The target is Post-GPI attachment to proteins factor 3, from a viral metagenome.

Target sequence: MLREEIYLAGWEESKWIVMSSFFFTVPSVYAFIQEKYNLSLLLLGTSLVSANYWRKATYSWRRNLDLVFAKVSFTVFVYNGVIHVRTLPLAVSGYTGLCLLCFMYYLSNVLWNLKNEHWVTFHVSFHFLMMCEQLLILYSMM

Starting minibinder sequence: SEAERQQLLQRLKHLAFFGDADDDPEEEIEQVIDQLLADDDDPDAEEAIQQILQAARNNQFHF

Computed backbone of the complex, before any changes:
């Protein structure tokens, strides 16, 4: 019983999140094309660090590295979104997307704490919506 | 002993929050849990372990 609680997720759950971690390579390439090399590297690192954690989801240095990259990436992109998204259609889309991705993340955590297997679906949705948000923000920074 | 229990609980906190296992985090965490439970079949020990692991799970923002 306690041995199962050493793992934050089993492979049947985390394999999908390993796959969805590579969504962040899409805005990484977009940022590279825009010659925003620091953002491109941050997104690639976020993708690889996330995949490296979720391949064996334990209490580990890989988890702590993912926590750091997630906070940095989220903060950087929210900051750039606030500064660069200035038209009404983009602002409505951007803040709606931000609310939705935050809600998917929240719901994923609620279901994870209830040990409901469907938490994975919402975490994958969180990655997808975050990718979309990052693309919108990068577009606004052109 | 209470001192030993506190040292093991502190080690569990470091393993779970800071990921500072030397080798395999699963094995090191299991060993600490086994030592905590071997001294006492007390439900309070099991609850303390669960509270530490749950706090480490909740202290997160992941991608």

Every structure and binding outcome here is a computational prediction, not a measurement.

## Round 1: E30V

Glu30, in the binder's second helix, becomes valine. The starting design has no reliable placement on the target, so this glutamate has no contacts to describe. The E30V variant is predicted to lose affinity. It cannot be placed reliably either, leaving the loss unexplained, and the starting design remains the incumbent.

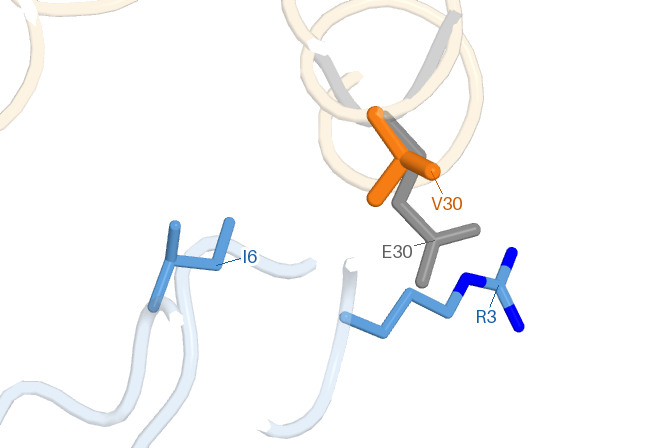
E30V near target Arg3 and Ile6, with the old binder laid onto the new pose, the old side chain gray, the new one orange and target residues blue. Throughout, dashed lines are the polar contacts of just the one model drawn; the description keeps to bonds found in a majority of the models.

## Round 2: F18Q and L37Y

Loop residue Phe18 of the binder becomes glutamine, and Leu37 in helix 2 becomes tyrosine; neither starts with dependable contacts. With both changes, the binder appears in the model to bind far more tightly, and it becomes the incumbent.

It now has a defined pose. Tyr37 rests against target Arg3 and hydrogen-bonds to Glu5, while Gln18 only grazes target Asn64 and Leu67. Tyrosine offers a ring and a hydroxyl that plausibly suit this charged patch, but neither change can be credited alone.

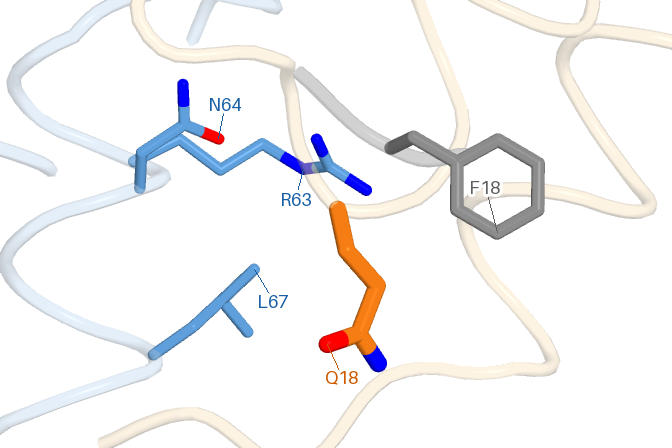
F18Q beside target Arg63, Asn64 and Leu67, with the old binder laid onto the new pose.

## Round 3: G19T

Binder Gly19, a loop residue whose backbone hydrogen-bonds to target Asn64, becomes threonine. The modelled variant engages the target more strongly than the incumbent, and G19T is kept.

Thr19 lies against target Leu67, which binder His62 releases. The backbones of binder Asp20 and Asp23 now bond to Asn64, and binder Asp24 bonds to the backbone of target Trp61. Replacing flexible glycine may settle the loop into a useful shape.

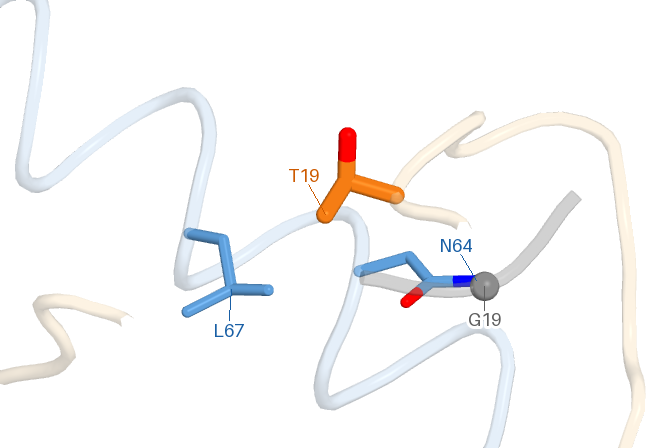
G19T with target Asn64 and Leu67.

## Round 4: F61M

Phe61, in the binder's C-terminal tail, becomes methionine. Its ring sits among target Ala70, Phe74, Tyr105 and Phe126. For F61M, the predicted binding verdict is unfavorable, and Phe61 stays.

Met61 instead meets target Ser108, Asn109, Trp112, Trp119 and His123, with a backbone hydrogen bond to Tyr105, and contacts along binder helix 3 rearrange. A flexible chain probably fills the original aromatic pocket less well than a flat ring.

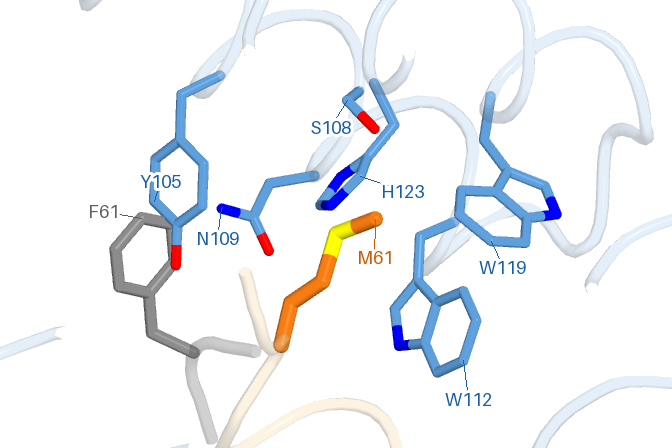
F61M among target Tyr105, Asn109, Trp112, Trp119 and His123, with the old binder laid onto the new pose.

## Round 5: P25F and E30T

In binder helix 2, Pro25 becomes phenylalanine and Glu30 becomes threonine. The proline touches target Tyr59 and Ser60, and the glutamate touches target Leu2 and Ile6. The computed effect on binding is strongly unfavorable, so both changes are dropped.

No trustworthy pose remains. A bulky ring could crowd the start of the helix, and threonine could destabilize it, but the two effects cannot be separated.

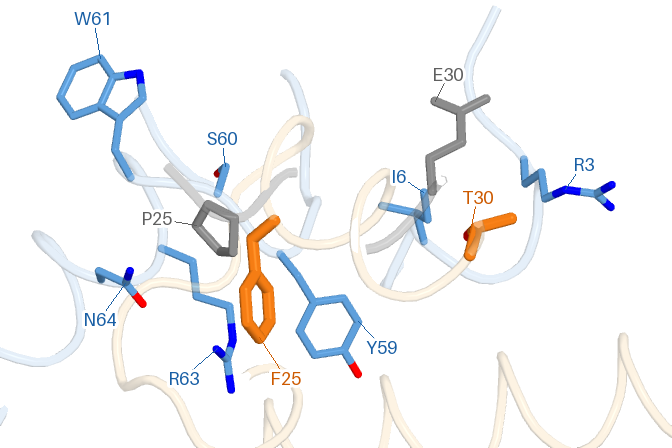
P25F and E30T laid onto the earlier pose, near target Arg3, Ile6, Tyr59 and Ser60.

## Round 6: F61Y

Binder Phe61, in its pocket of target Ala70, Phe74, Tyr105 and Phe126, becomes tyrosine. In silico, F61Y should lower affinity sharply, and it is discarded.

The binder no longer docks convincingly, although only a hydroxyl has been added. Taken with methionine, this suggests a pocket that prefers a ring but has little room for a polar tip.

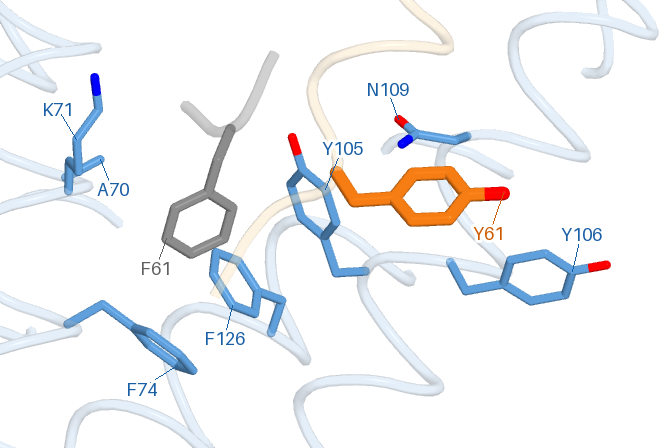
F61Y laid onto the earlier pose, among target Ala70, Phe74, Tyr105 and Phe126.

## Round 7: R57H

Arg57 in binder helix 3 becomes histidine. The arginine leans on target Leu8 and Trp112 and hydrogen-bonds to Asn109. The R57H variant is predicted to keep about the same affinity, so the incumbent stands.

His57 preserves these interactions, suggesting that packing and hydrogen bonding matter more here than a full positive charge.

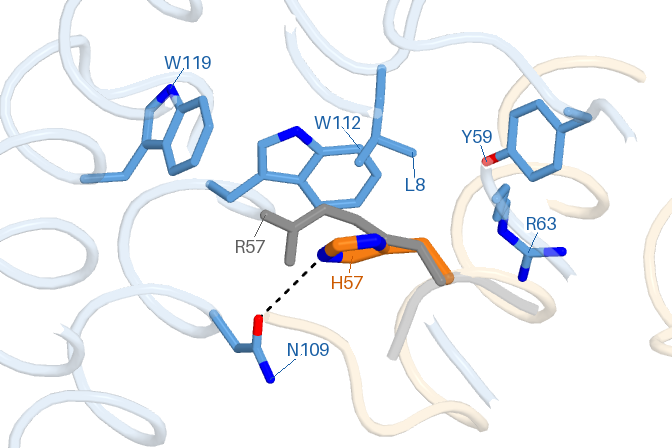
R57H with target Leu8, Asn109 and Trp112.

## Round 8: E30K and F63V

Binder Glu30, against target Leu2 and Ile6, becomes lysine, and the terminal Phe63 becomes valine. That ring nestles among target Phe24, Thr46, Ala70, Phe126 and Met130. With these changes, the modelled binder appears to bind far less tightly, and neither is kept.

Val63 retains the backbone hydrogen bonds but packs against only Phe24 and Ala70. Lys30 touches target Arg3 and Ile6, while neighbors in helix 2 lose contacts. An underfilled pocket and repulsion from Arg3 are both plausible causes.

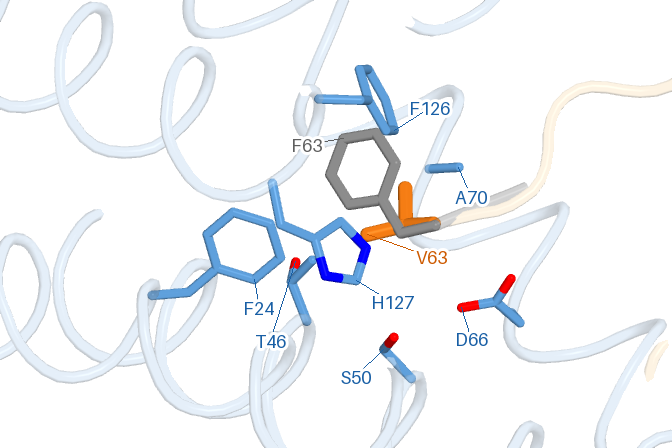
F63V among target Phe24, Thr46, Ala70 and Phe126.

## Round 9: Q54L

Gln54 in binder helix 3, resting on target Trp112, becomes leucine. The variant is expected to engage the target about as strongly as the incumbent, which stays. Leu54 touches the same tryptophan, so extra hydrophobicity alone seems to add little.

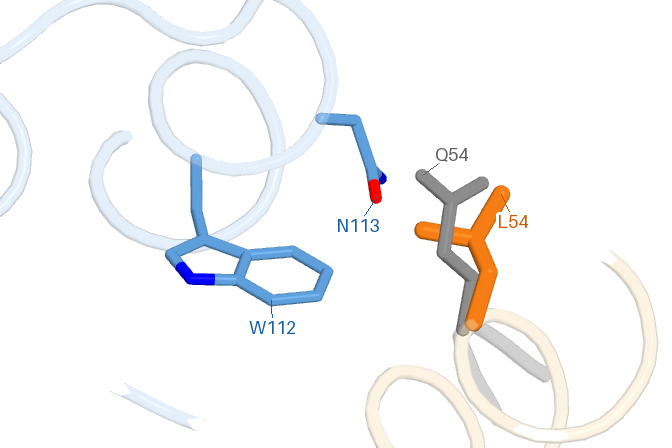
Q54L beside target Trp112 and Asn113.

## Round 10: A56R

Ala56 in binder helix 3, whose backbone hydrogen-bonds to target Arg63, becomes arginine. For A56R, the computed binding verdict is strongly unfavorable, and alanine stays.

The variant has no dependable placement. A long, positive side chain probably fits poorly in a confined spot beside another arginine.

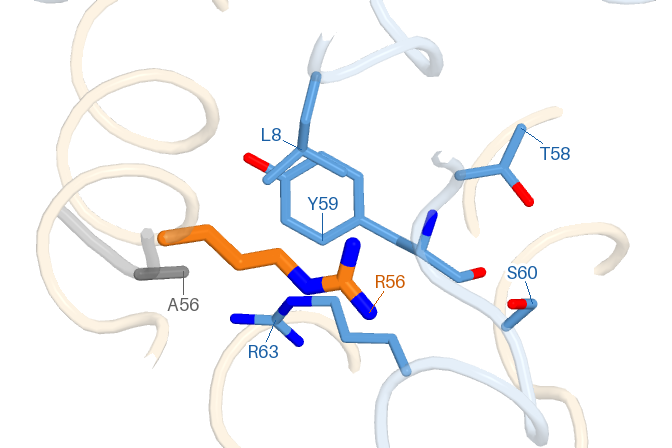
A56R laid onto the earlier pose, near target Leu8, Tyr59 and Arg63.

## Round 11: E26L

Glu26 in binder helix 2 becomes leucine. The glutamate forms salt bridges with target Lys56 and Arg62, hydrogen-bonds to Thr58, touches Leu2 and Ser60, and pairs backbone to backbone with Tyr59. The predicted effect on binding is severely unfavorable, and E26L is dropped.

The pose becomes uncertain, likely because leucine cannot replace the carboxylate in this polar network.

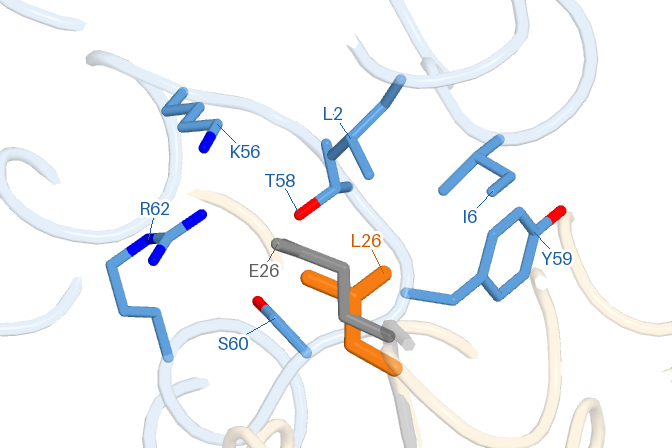
E26L laid onto the earlier pose, near target Lys56, Thr58, Tyr59 and Arg62.

## Round 12: A21P

Binder Ala21, a loop residue touching target Leu65, becomes proline. In silico, A21P should raise affinity, and it joins the incumbent.

Pro21 keeps that contact and also reaches target Asn64 and Val68. Its ring probably adds nonpolar surface while stiffening the loop.

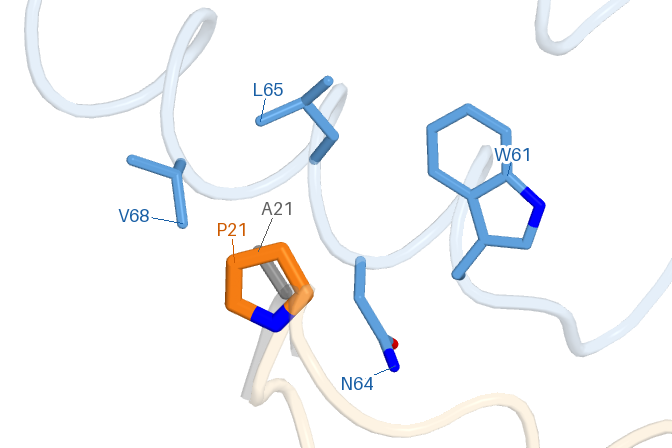
A21P with target Trp61, Asn64, Leu65 and Val68.

## Round 13: P21D

The binder's new Pro21, lying across target Asn64, Leu65 and Val68, becomes aspartate. The P21D variant is predicted to lose much of its affinity, so proline stays.

Asp21 makes no lasting contact, and binder Asp20 and Asp23 lose their backbone bonds to Asn64. A charge seems ill suited to this largely nonpolar patch, and the loop may also loosen.

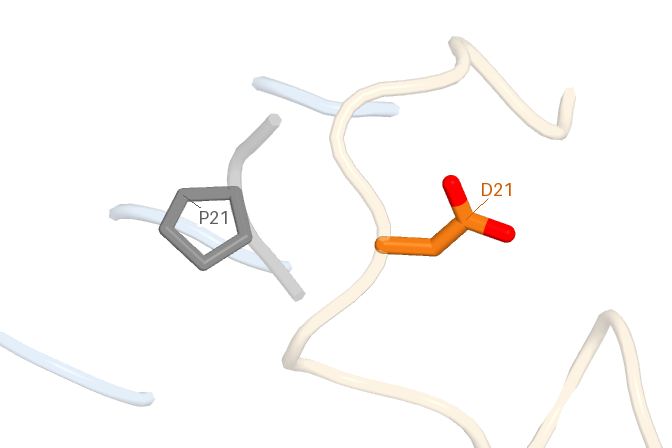
P21D, with the old binder laid onto the new pose and no target residue near enough to draw.

## Round 14: Q54R

Binder Gln54, still against target Trp112, becomes arginine. With Q54R, the binder appears in the model to bind more tightly, and the change is carried forward.

Arg54 contacts both Trp112 and target Asn113, and binder Tyr37 gains packing against target Glu5. Since leucine makes little difference here, the gain may come from arginine's reach and flat, charged tip.

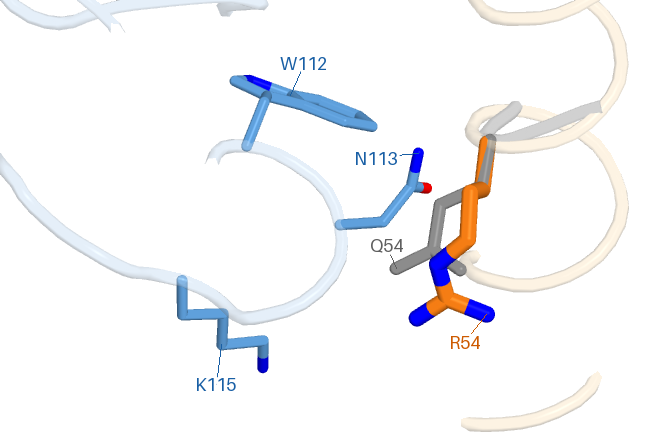
Q54R beside target Trp112, Asn113 and Lys115.

## Round 15: D20N

Binder Asp20, which bonds to target Asn64 through the loop backbone, becomes asparagine. The modelled variant engages the target about as strongly as the incumbent and is not adopted. Asn20 makes the same bond, so the charge seems dispensable.

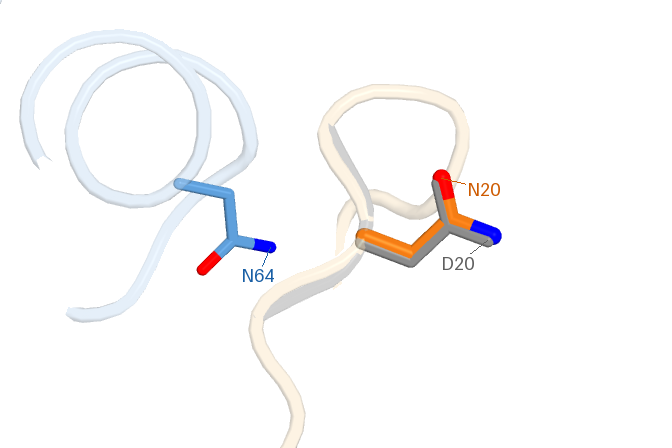
D20N with target Asn64.

## Round 16: E26M

Binder Glu26, the partner of target Lys56, Thr58 and Arg62, becomes methionine. For E26M, the predicted binding verdict is unfavorable, and glutamate stays.

Met26 touches target Leu2, Ile6 and Thr58 and keeps the backbone bond to Tyr59, but the salt bridges and the Thr58 hydrogen bond vanish. Flexible methionine may fit more easily than branched leucine, yet neither supplies the charge.

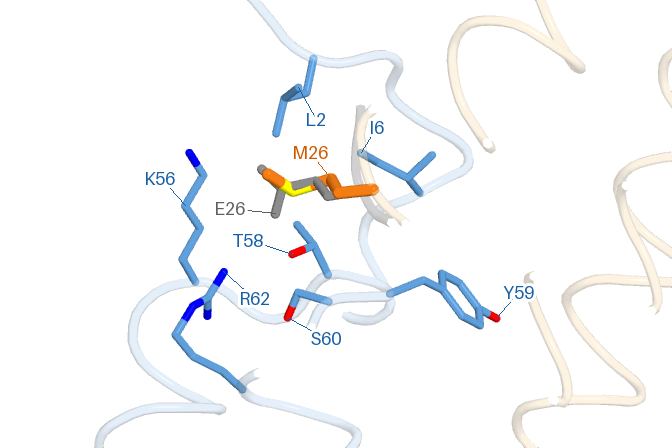
E26M among target Leu2, Ile6, Lys56, Thr58 and Arg62.

## Round 17: D23V

Binder Asp23, another loop residue with a backbone bond to target Asn64, becomes valine. The computed effect on binding is strongly unfavorable, and the change is discarded.

Val23 only brushes target Trp61 and Asn64, binder Asp24 loses its bond to Trp61, and helix 2 sheds contacts. Valine's branching may disfavor the loop shape that aspartate allows: a side chain can matter even when the backbone makes the contact.

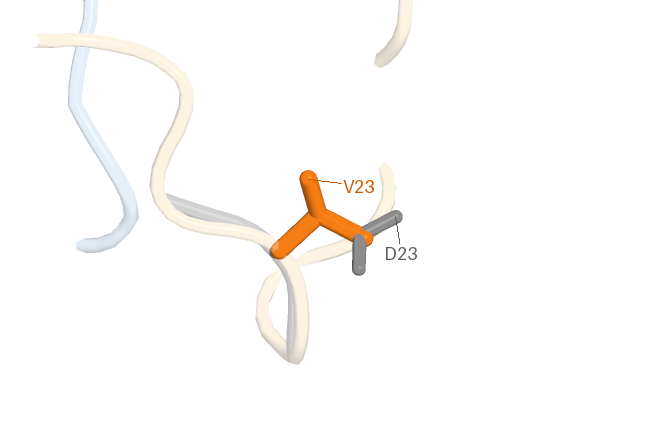
D23V, with no target residue near enough to draw.

## Round 18: Q50R

Gln50 in binder helix 3, which only skims target Glu5, becomes arginine. In silico, Q50R should leave affinity about the same, and the incumbent stands. Arg50 also hardly reaches Glu5, so a nearby opposite charge seems insufficient by itself.

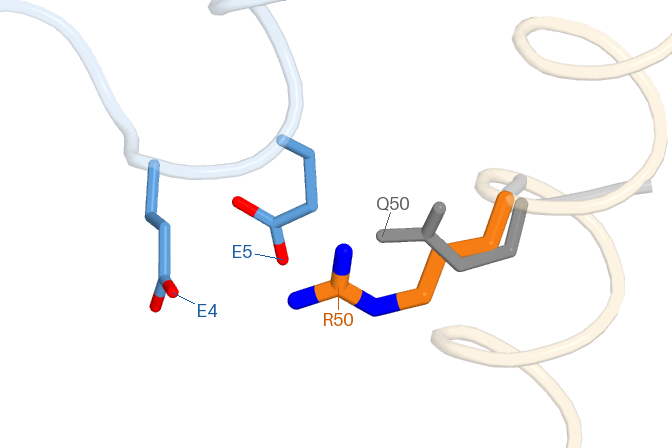
Q50R near target Glu4 and Glu5.

## The final design and the target's preferences

The best design carries F18Q, G19T, A21P, L37Y and Q54R. It has a confidently modelled interface and is predicted to bind far better than the start.

Final sequence: SEAERQQLLQRLKHLAFQTDPDDDPEEEIEQVIDQLYADDDDPDAEEAIQQILRAARNNQFHF

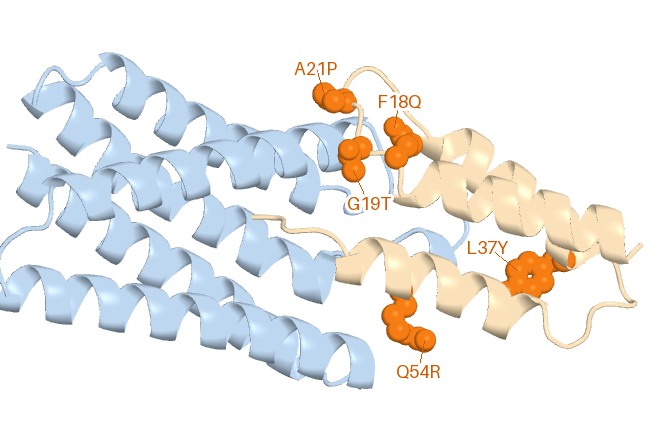
The final complex, with the target pale blue, the binder pale orange and side chains that differ from the start as orange spheres.

The predictions favor phenylalanine at binder position 61, against target Phe74, Tyr105 and Phe126, and glutamate at 26, paired with target Lys56 and Arg62. Binder Phe63 looks like another anchor, filling a nonpolar pocket while its backbone bonds to target Ser50, Trp54, Asp66, His123 and His127. Binder Tyr37 appears to suit target Arg3 and Glu5, though neither 63 nor 37 is changed alone.

In the binder loop beside target Asn64, the models prefer threonine at 19, proline at 21 and aspartate at 23. In helix 3 they prefer arginine at 54 and a small residue at 56. Positions 20, 50 and 57 tolerate the substitutions tried, without gain.

The predictions argue against removing the charge at 26, adding one at 21, placing valine at 23 or arginine at 56, and giving position 61 either a flexible chain or a polar tip.